The target is the regulator of ribonuclease activity B domain-containing protein from Pseudoduganella rivuli.

Target sequence: MRKASLPMFNKFIIGCVLAATTLLANAQSPALAQDAQVIESLRKNGSDFTKHHRVDYFFVMPSEASAKAIAAELAAAGFAVQQIGVPPKQKTWEVHVQRLQLVQVDDMQATTIAFTTLAKKYGGDYDGWGAPAAK

Starting nanobody, numbered sequentially along its chain: EVQLVESGGGLVQAGESLRLSCAASGSLSGTYLAGWYRQPPGKQREGVAAIVLEDPTVYAESVKGRFAISKANAKNTVYLQMNSLRPEDTAVYYCKVIDVDGDYWGQGTQVTVSS

The predicted pose of the binder on its target:
């Protein structure tokens, strides 16, 4: 089951992507353990990892300007901007981008590290990724 | 599509340095990921260093402080500077690029670090 219960993940079935580690590397952060858990969930749901997945990425930004800046940077690298906005009953700006891509644990963990740093550069947070299973 | 050719591998002694180069047949501007991966003898391929988008660099914990990745977009080349090499760094090193069209791998270059 793949699920995103956070408000900005409305197009995914309700759920939480936070997970305990399933494969430990020395000094592995909880966010990197979460990447491995999402991939394991895709595997359990029958994903074919030789195929491209429609991967959704989420950022929480403090302002419209910072949301537009990070979205522009991602768009320049070929990510499709799906939404920039303030979700109902929230004060922060959410950025949702999407990319059709292969999913490999090392790439997703490198992305998590890099996107966390990128979001912090603009004063925001990287909120993770998800994808429907690719069959 | 992009073709990648690695160079700069070889046999060195522990503590020495090597610089790997990865020449791309196309533009590296605006790539999602450009990175170096390695496959030690008898082990699975593992990530070493990556540039994600144009700015943040990411390193495996085992190489932080010793290795530095860089990308020269004007030369369509990705580099890996490897300092203070250890026998554990012995592997085939692969360049990888992910752009809007797909994932591309080089054929690899052998690095052997003797004690």

All structures and outcomes here are computed predictions, not measurements.

## Step 1: Asp55

The first replacement is aspartate 55 to proline, in the binder's CDR2. Asp55 forms a salt bridge with target Lys121. The variant is predicted to bind about as strongly, so the starting design stays.

Pro55 has no steady partner, the pose shifts, and binder Val52 picks up target Ala110. The salt bridge seems dispensable, or the shift compensates for it.

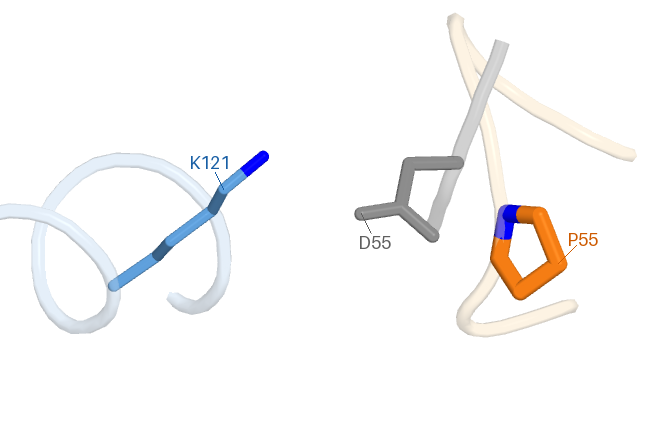
Aspartate 55 to proline near target Lys121, with the old side chain gray, the new one orange and target residues blue. In every panel, a dashed line is a polar contact in that particular model; the text goes by what most predictions agree on, which may be fewer bonds.

## Step 2: Leu33

In CDR1, leucine 33, which only grazes target Asp107, changes to serine. As a result, much of the predicted affinity is lost, and leucine stays.

No reliable binding pose emerges. So light a contact hardly explains this; leucine may instead support the loop's shape.

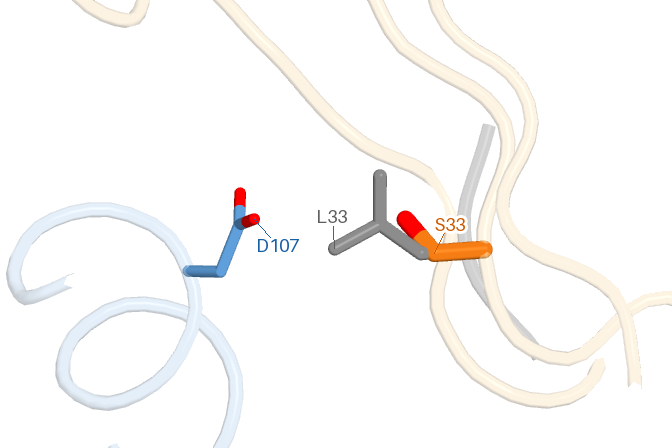
Leucine 33 to serine beside target Asp107.

## Step 3: Val52, Leu53 and Lys96

This step combines valine 52 to lysine, leucine 53 to valine and, in CDR3, lysine 96 to tyrosine. Val52 rests against target Ala114 and Phe115, and Leu53 against Phe115. Lys96 hydrogen-bonds to target Gln104 and forms a salt bridge with Asp107. Predicted affinity afterward: sharply reduced.

The variant cannot be placed confidently and is dropped. Adding charge at a hydrophobic patch and removing a salt bridge could both hurt, but their effects cannot be separated.

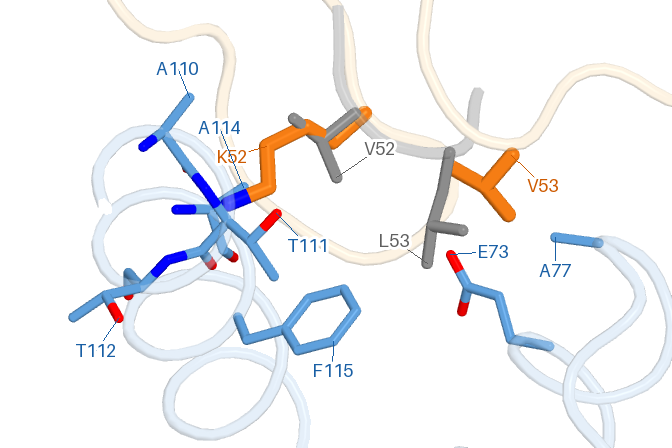
Valine 52 to lysine and leucine 53 to valine, overlaid on the earlier pose near target Ala114 and Phe115.

## Step 4: Leu53

Leucine 53, touching target Phe115, changes to isoleucine. Against the best design so far, modelled binding is better, and Ile53 is carried forward.

It keeps target Phe115 and adds Glu73, Ala77 and Phe79. Isoleucine branches closer to the backbone, a shape that apparently fits this largely hydrophobic patch better.

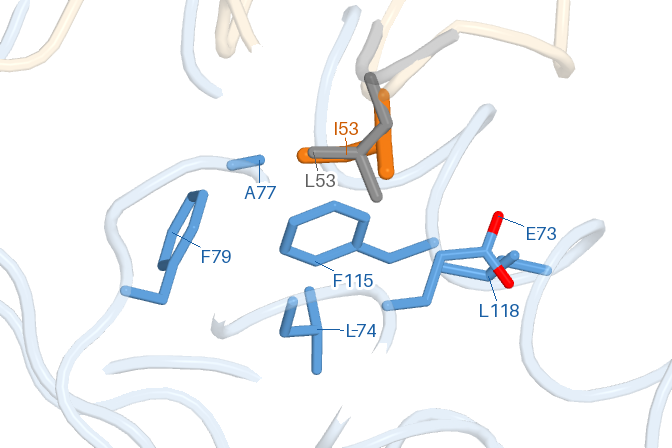
Leucine 53 to isoleucine among target Glu73, Ala77, Phe79 and Phe115.

## Step 5: Asp55 and Pro56

Next come aspartate 55 to arginine and proline 56 to tyrosine. Asp55 pairs with target Lys121, while Pro56 lies against target Ala114 and Thr117. Swapped into the best design so far, the pair boosts predicted binding, and both are kept.

Arg55 forms a salt bridge with target Glu73, though it sits near the like-charged Lys121. Tyr56 hydrogen-bonds to target Glu73 and covers Ala114, Thr117 and Leu118. Its ring plausibly suits this helical surface, but either replacement could supply the gain.

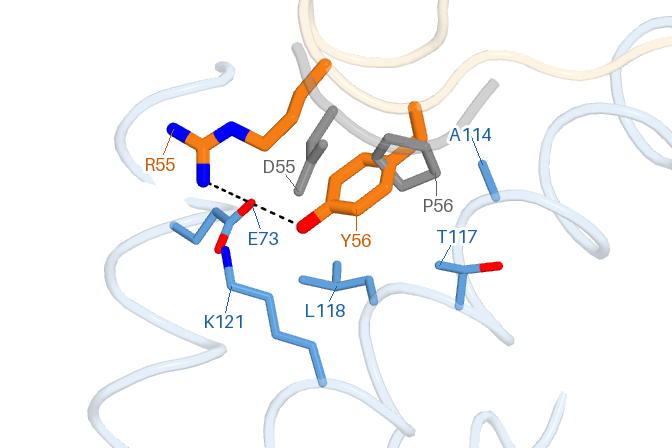
Aspartate 55 to arginine and proline 56 to tyrosine near target Glu73, Leu118 and Lys121.

## Step 6: Ile53

Isoleucine 53, now against target Ala77, Phe79 and Phe115, changes back to leucine. This variant is expected to bind far less strongly, so Ile53 stays.

Of those partners, leucine keeps only Phe115. The two side chains are the same size, which again suggests that shape matters.

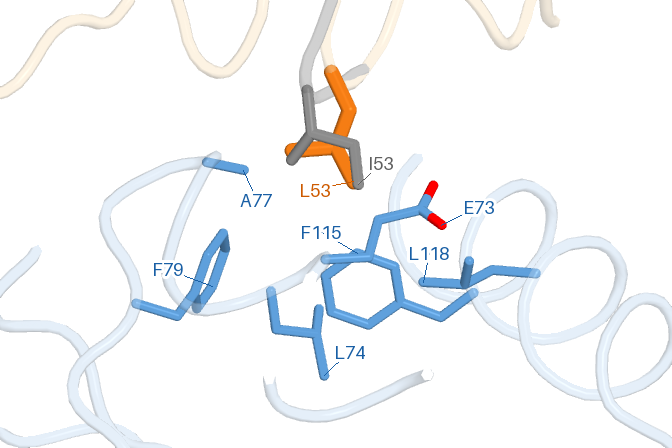
Isoleucine 53 to leucine near target Ala77, Phe79 and Phe115.

## Step 7: Gly30 and Tyr32

CDR1 receives glycine 30 to arginine and tyrosine 32 to methionine. Gly30 brushes target Ala77. Tyr32 hydrogen-bonds to target Tyr57 and Thr111 and nestles against Phe79, Arg99 and Gln101. With these replacements, computed affinity falls steeply, and neither is kept.

Arg30 merely skims target Ala76. Met32 retains most of the packing but neither hydrogen bond, a likely cost, although Arg30 may contribute.

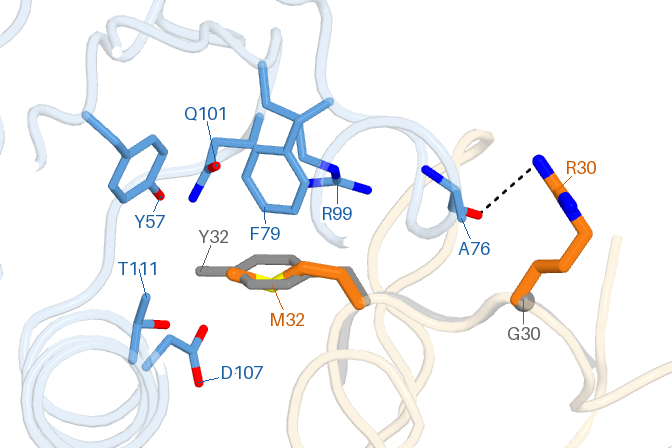
Glycine 30 to arginine and tyrosine 32 to methionine near target Tyr57, Ala76 and Thr111.

## Step 8: Tyr32

Tyrosine 32, bonded to target Tyr57 and Thr111, now changes alone to tryptophan. Predicted affinity is reduced, and tyrosine stays.

Trp32 preserves the packing partners and the bond to target Thr111, but loses the one to Tyr57. Some CDR2 packing also disappears. Tyrosine's hydroxyl and smaller ring probably suit this site better.

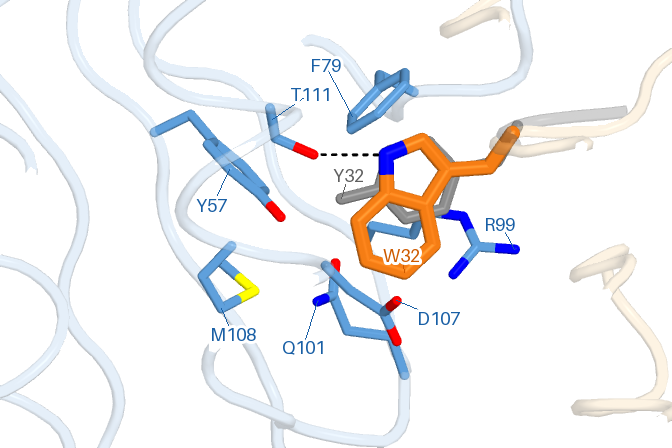
Tyrosine 32 to tryptophan among target Tyr57, Phe79 and Thr111.

## Step 9: Arg55 and Ile98

The replacements are arginine 55 to phenylalanine and, in CDR3, isoleucine 98 to methionine. Arg55 pairs with target Glu73, and Ile98 touches target Asp107. Compared with the best design so far, modelled binding is worse, and both are discarded.

Phe55 finds no lasting contact, and Met98 only brushes its target neighbours. Looser packing may be responsible, from either replacement.

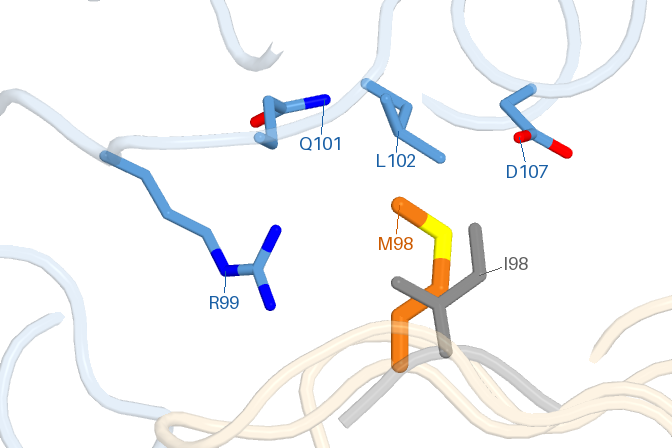
Isoleucine 98 to methionine near target Arg99, Gln101, Leu102 and Asp107.

## Step 10: Arg55 and Tyr56

Arginine 55 to phenylalanine now accompanies tyrosine 56 to methionine. Both old residues engage target Glu73, and Tyr56 also covers the helix around target Ala114. Together, the replacements impair predicted binding and are not kept.

Phe55 touches target Glu73 and Leu118, while Met56 touches target Ala114 and Thr117. Nonpolar packing apparently cannot make up for the lost polar bonds to Glu73.

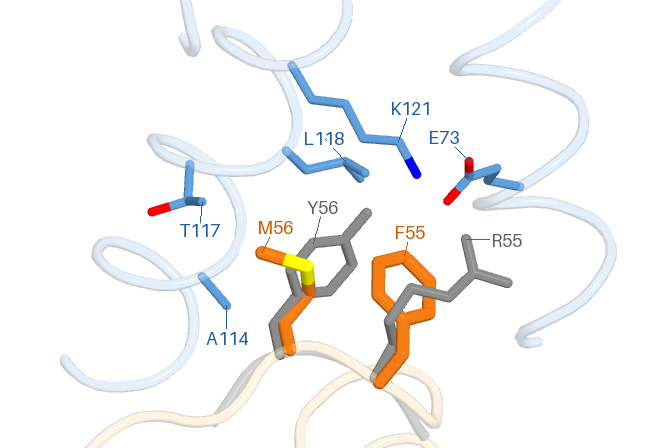
Arginine 55 to phenylalanine and tyrosine 56 to methionine near target Glu73, Ala114 and Leu118.

## Step 11: Lys96

Lysine 96, the partner of target Gln104 and Asp107, changes to threonine. The variant is predicted to bind much less strongly and is set aside.

Thr96 makes no stable contact, probably because it is too short to reach. New hydrogen bonds from binder Tyr37 and Asp103 to the target's backbone evidently do not compensate.

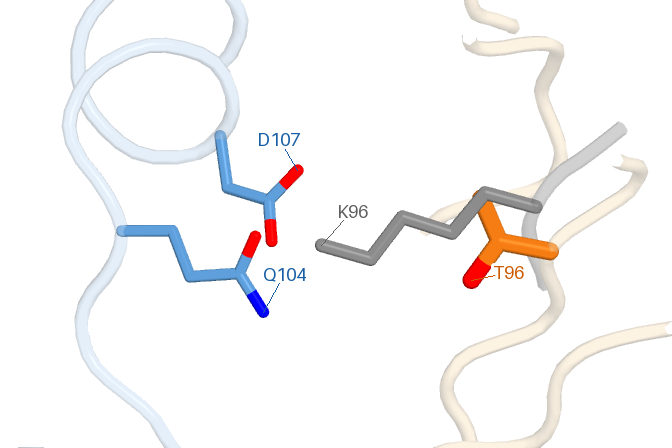
Lysine 96 to threonine near target Gln104 and Asp107.

## Step 12: Lys96, Asp99 and Val100

CDR3 takes lysine 96 to alanine, aspartate 99 to tryptophan and valine 100 to glutamine. Lys96 holds target Gln104 and Asp107. Binder Asp99 makes a backbone hydrogen bond to target Arg99, which binder Val100 grazes. The result is a large loss of predicted affinity, and none is kept.

Ala96 has no steady partner, while Trp99 and Gln100 only skim target Arg99. Given step 11, the lost contacts at position 96 could be explanation enough.

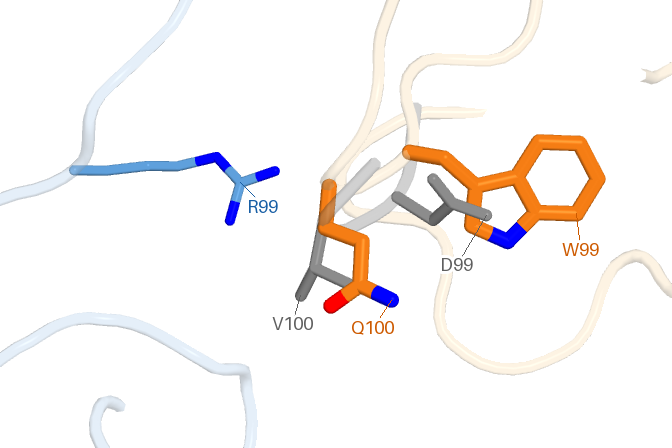
Aspartate 99 to tryptophan and valine 100 to glutamine beside target Arg99.

## Step 13: Arg55, Lys96 and Asp99

This step joins arginine 55 to asparagine, lysine 96 to histidine and aspartate 99 to threonine. The old target partners are Glu73 for position 55, Gln104 and Asp107 for 96, and Arg99 for 99. Predicted affinity afterward: improved. All three are carried forward.

Asn55 has no steady contact, His96 hydrogen-bonds to target Asp107, and Thr99 keeps the backbone bond. The binder's framework Arg45 now bonds to target Gln104, and Tyr56 to target Lys121. Removing a positive charge near Lys121 while still engaging Asp107 may help, but no single replacement can be credited.

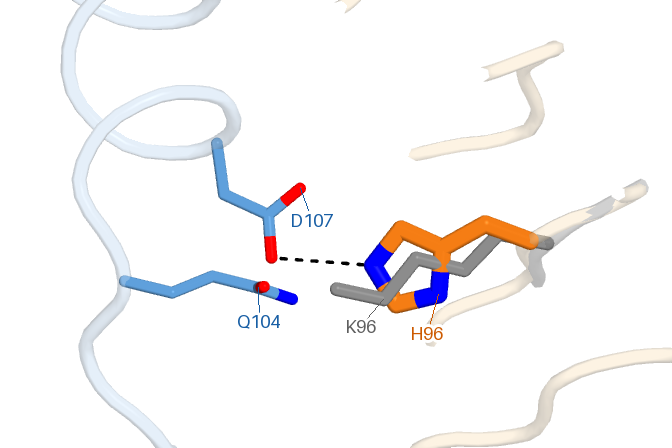
Lysine 96 to histidine near target Gln104 and Asp107.

## Step 14: Leu33, Ala50 and Thr99

The replacements are leucine 33 to alanine, alanine 50 to isoleucine and threonine 99 to methionine. Leu33 now leans on target Asp107, Ala50 in CDR2 grazes target Ala110, and Thr99 has the backbone bond to target Arg99. Relative to the best design so far, modelled binding is far worse, and all are dropped.

No dependable pose is found. Shrinking Leu33 echoes step 2, though the bulkier Ile50 might also crowd the interface.

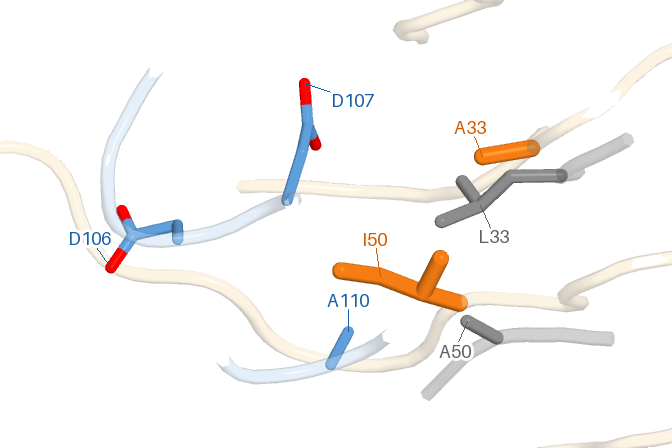
Leucine 33 to alanine and alanine 50 to isoleucine near target Asp106, Asp107 and Ala110.

## Step 15: Tyr56

Tyrosine 56 changes to lysine. The tyrosine hydrogen-bonds to target Glu73 and Lys121 and covers Ala114, Thr117 and Leu118. Placed in the best design so far, lysine severely impairs predicted binding, so Tyr56 stays.

The pose becomes uncertain. Lysine could in principle pair with Glu73, but it lacks the ring and may repel Lys121.

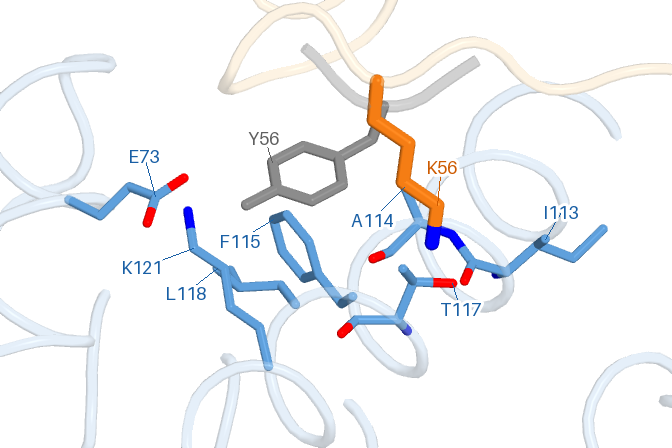
Tyrosine 56 to lysine, overlaid on the earlier pose near target Glu73, Leu118 and Lys121.

## Step 16: Gly30, Val52 and Tyr56

Glycine 30 to tyrosine comes with valine 52 to alanine and tyrosine 56 to histidine. Gly30 brushes target Ala77, Val52 sits on target Ala110 and Ala114, and Tyr56 links target Glu73 and Lys121. The variant is expected to bind far more weakly and is discarded.

It has no convincing placement on the target. Smaller side chains at 52 and 56 may weaken packing, though Tyr30 could also interfere.

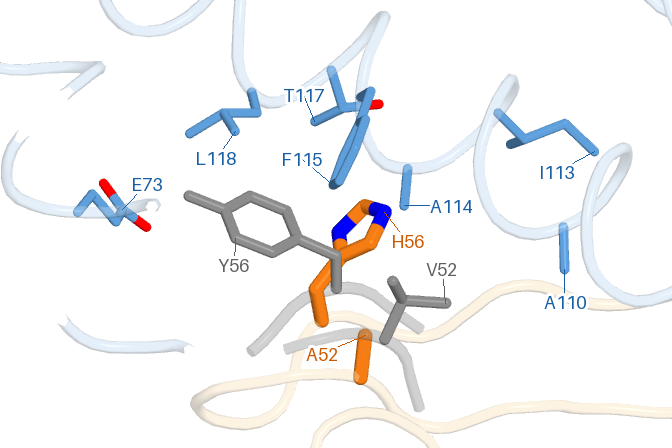
Valine 52 to alanine and tyrosine 56 to histidine, overlaid on the earlier pose near target Glu73, Ala110 and Ala114.

## Step 17: Thr99

Threonine 99, with its backbone bond to target Arg99, changes to glutamate. Predicted affinity is essentially neither gained nor lost, so Thr99 stays.

Glu99 keeps that bond without adding a salt bridge, and binder Ile98 regains contact with target Asp107. A backbone interaction plausibly tolerates different side chains.

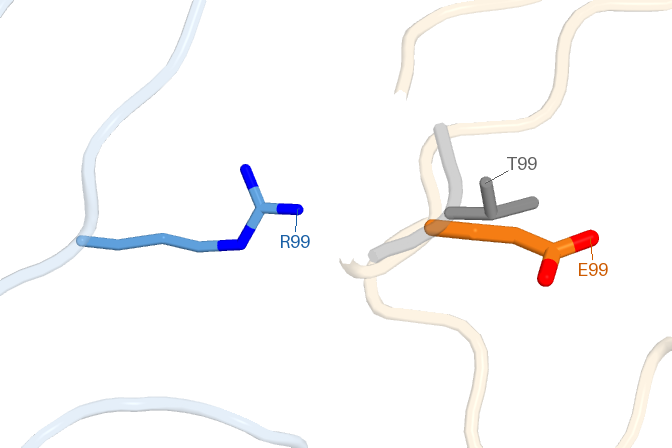
Threonine 99 to glutamate beside target Arg99.

## What this target wants

The best design overall comes from step 13 and carries Ile53, Asn55, Tyr56, His96 and Thr99. It is predicted to bind far better than the start, with a confidently modelled interface.

Final sequence: EVQLVESGGGLVQAGESLRLSCAASGSLSGTYLAGWYRQPPGKQREGVAAIVIENYTVYAESVKGRFAISKANAKNTVYLQMNSLRPEDTAVYYCHVITVDGDYWGQGTQVTVSS

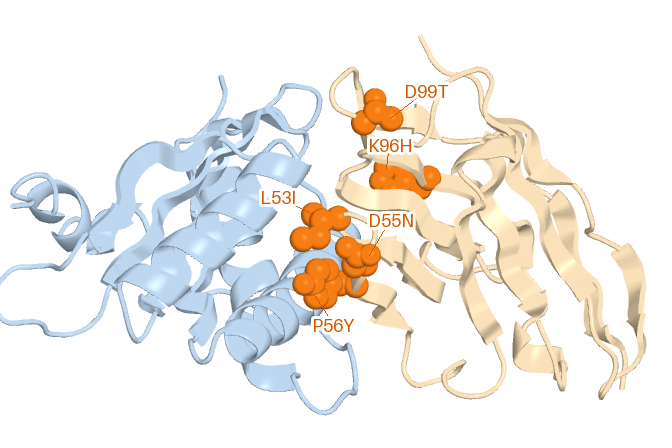
The final complex, with the target pale blue, the binder pale orange and side chains that differ from the start as orange spheres.

The predictions favor tyrosines that both pack and hydrogen-bond. Binder Tyr32 engages target Tyr57, Gln101 and Thr111, while binder Tyr56 links target Glu73 and Lys121. They also favor branched hydrophobic residues on the target's helices: Ile53 against Ala77 and Phe115, and Val52 and Val58 against Ala110 and Ala114.

Binder position 96 appears to need a hydrogen-bond donor that reaches target Asp107, as histidine and lysine do. Nearby, the binder's framework residues Tyr37, Arg45 and Gly47 bond to target Asp107, Gln104 and Asp106, respectively. Binder positions 55 and 99 look more tolerant, and neither seems to need a salt bridge.

In the binder, the predictions argue against shrinking Leu33, putting leucine at 53, replacing Tyr32 or Tyr56, and shortening the side chain at 96 until it loses the target.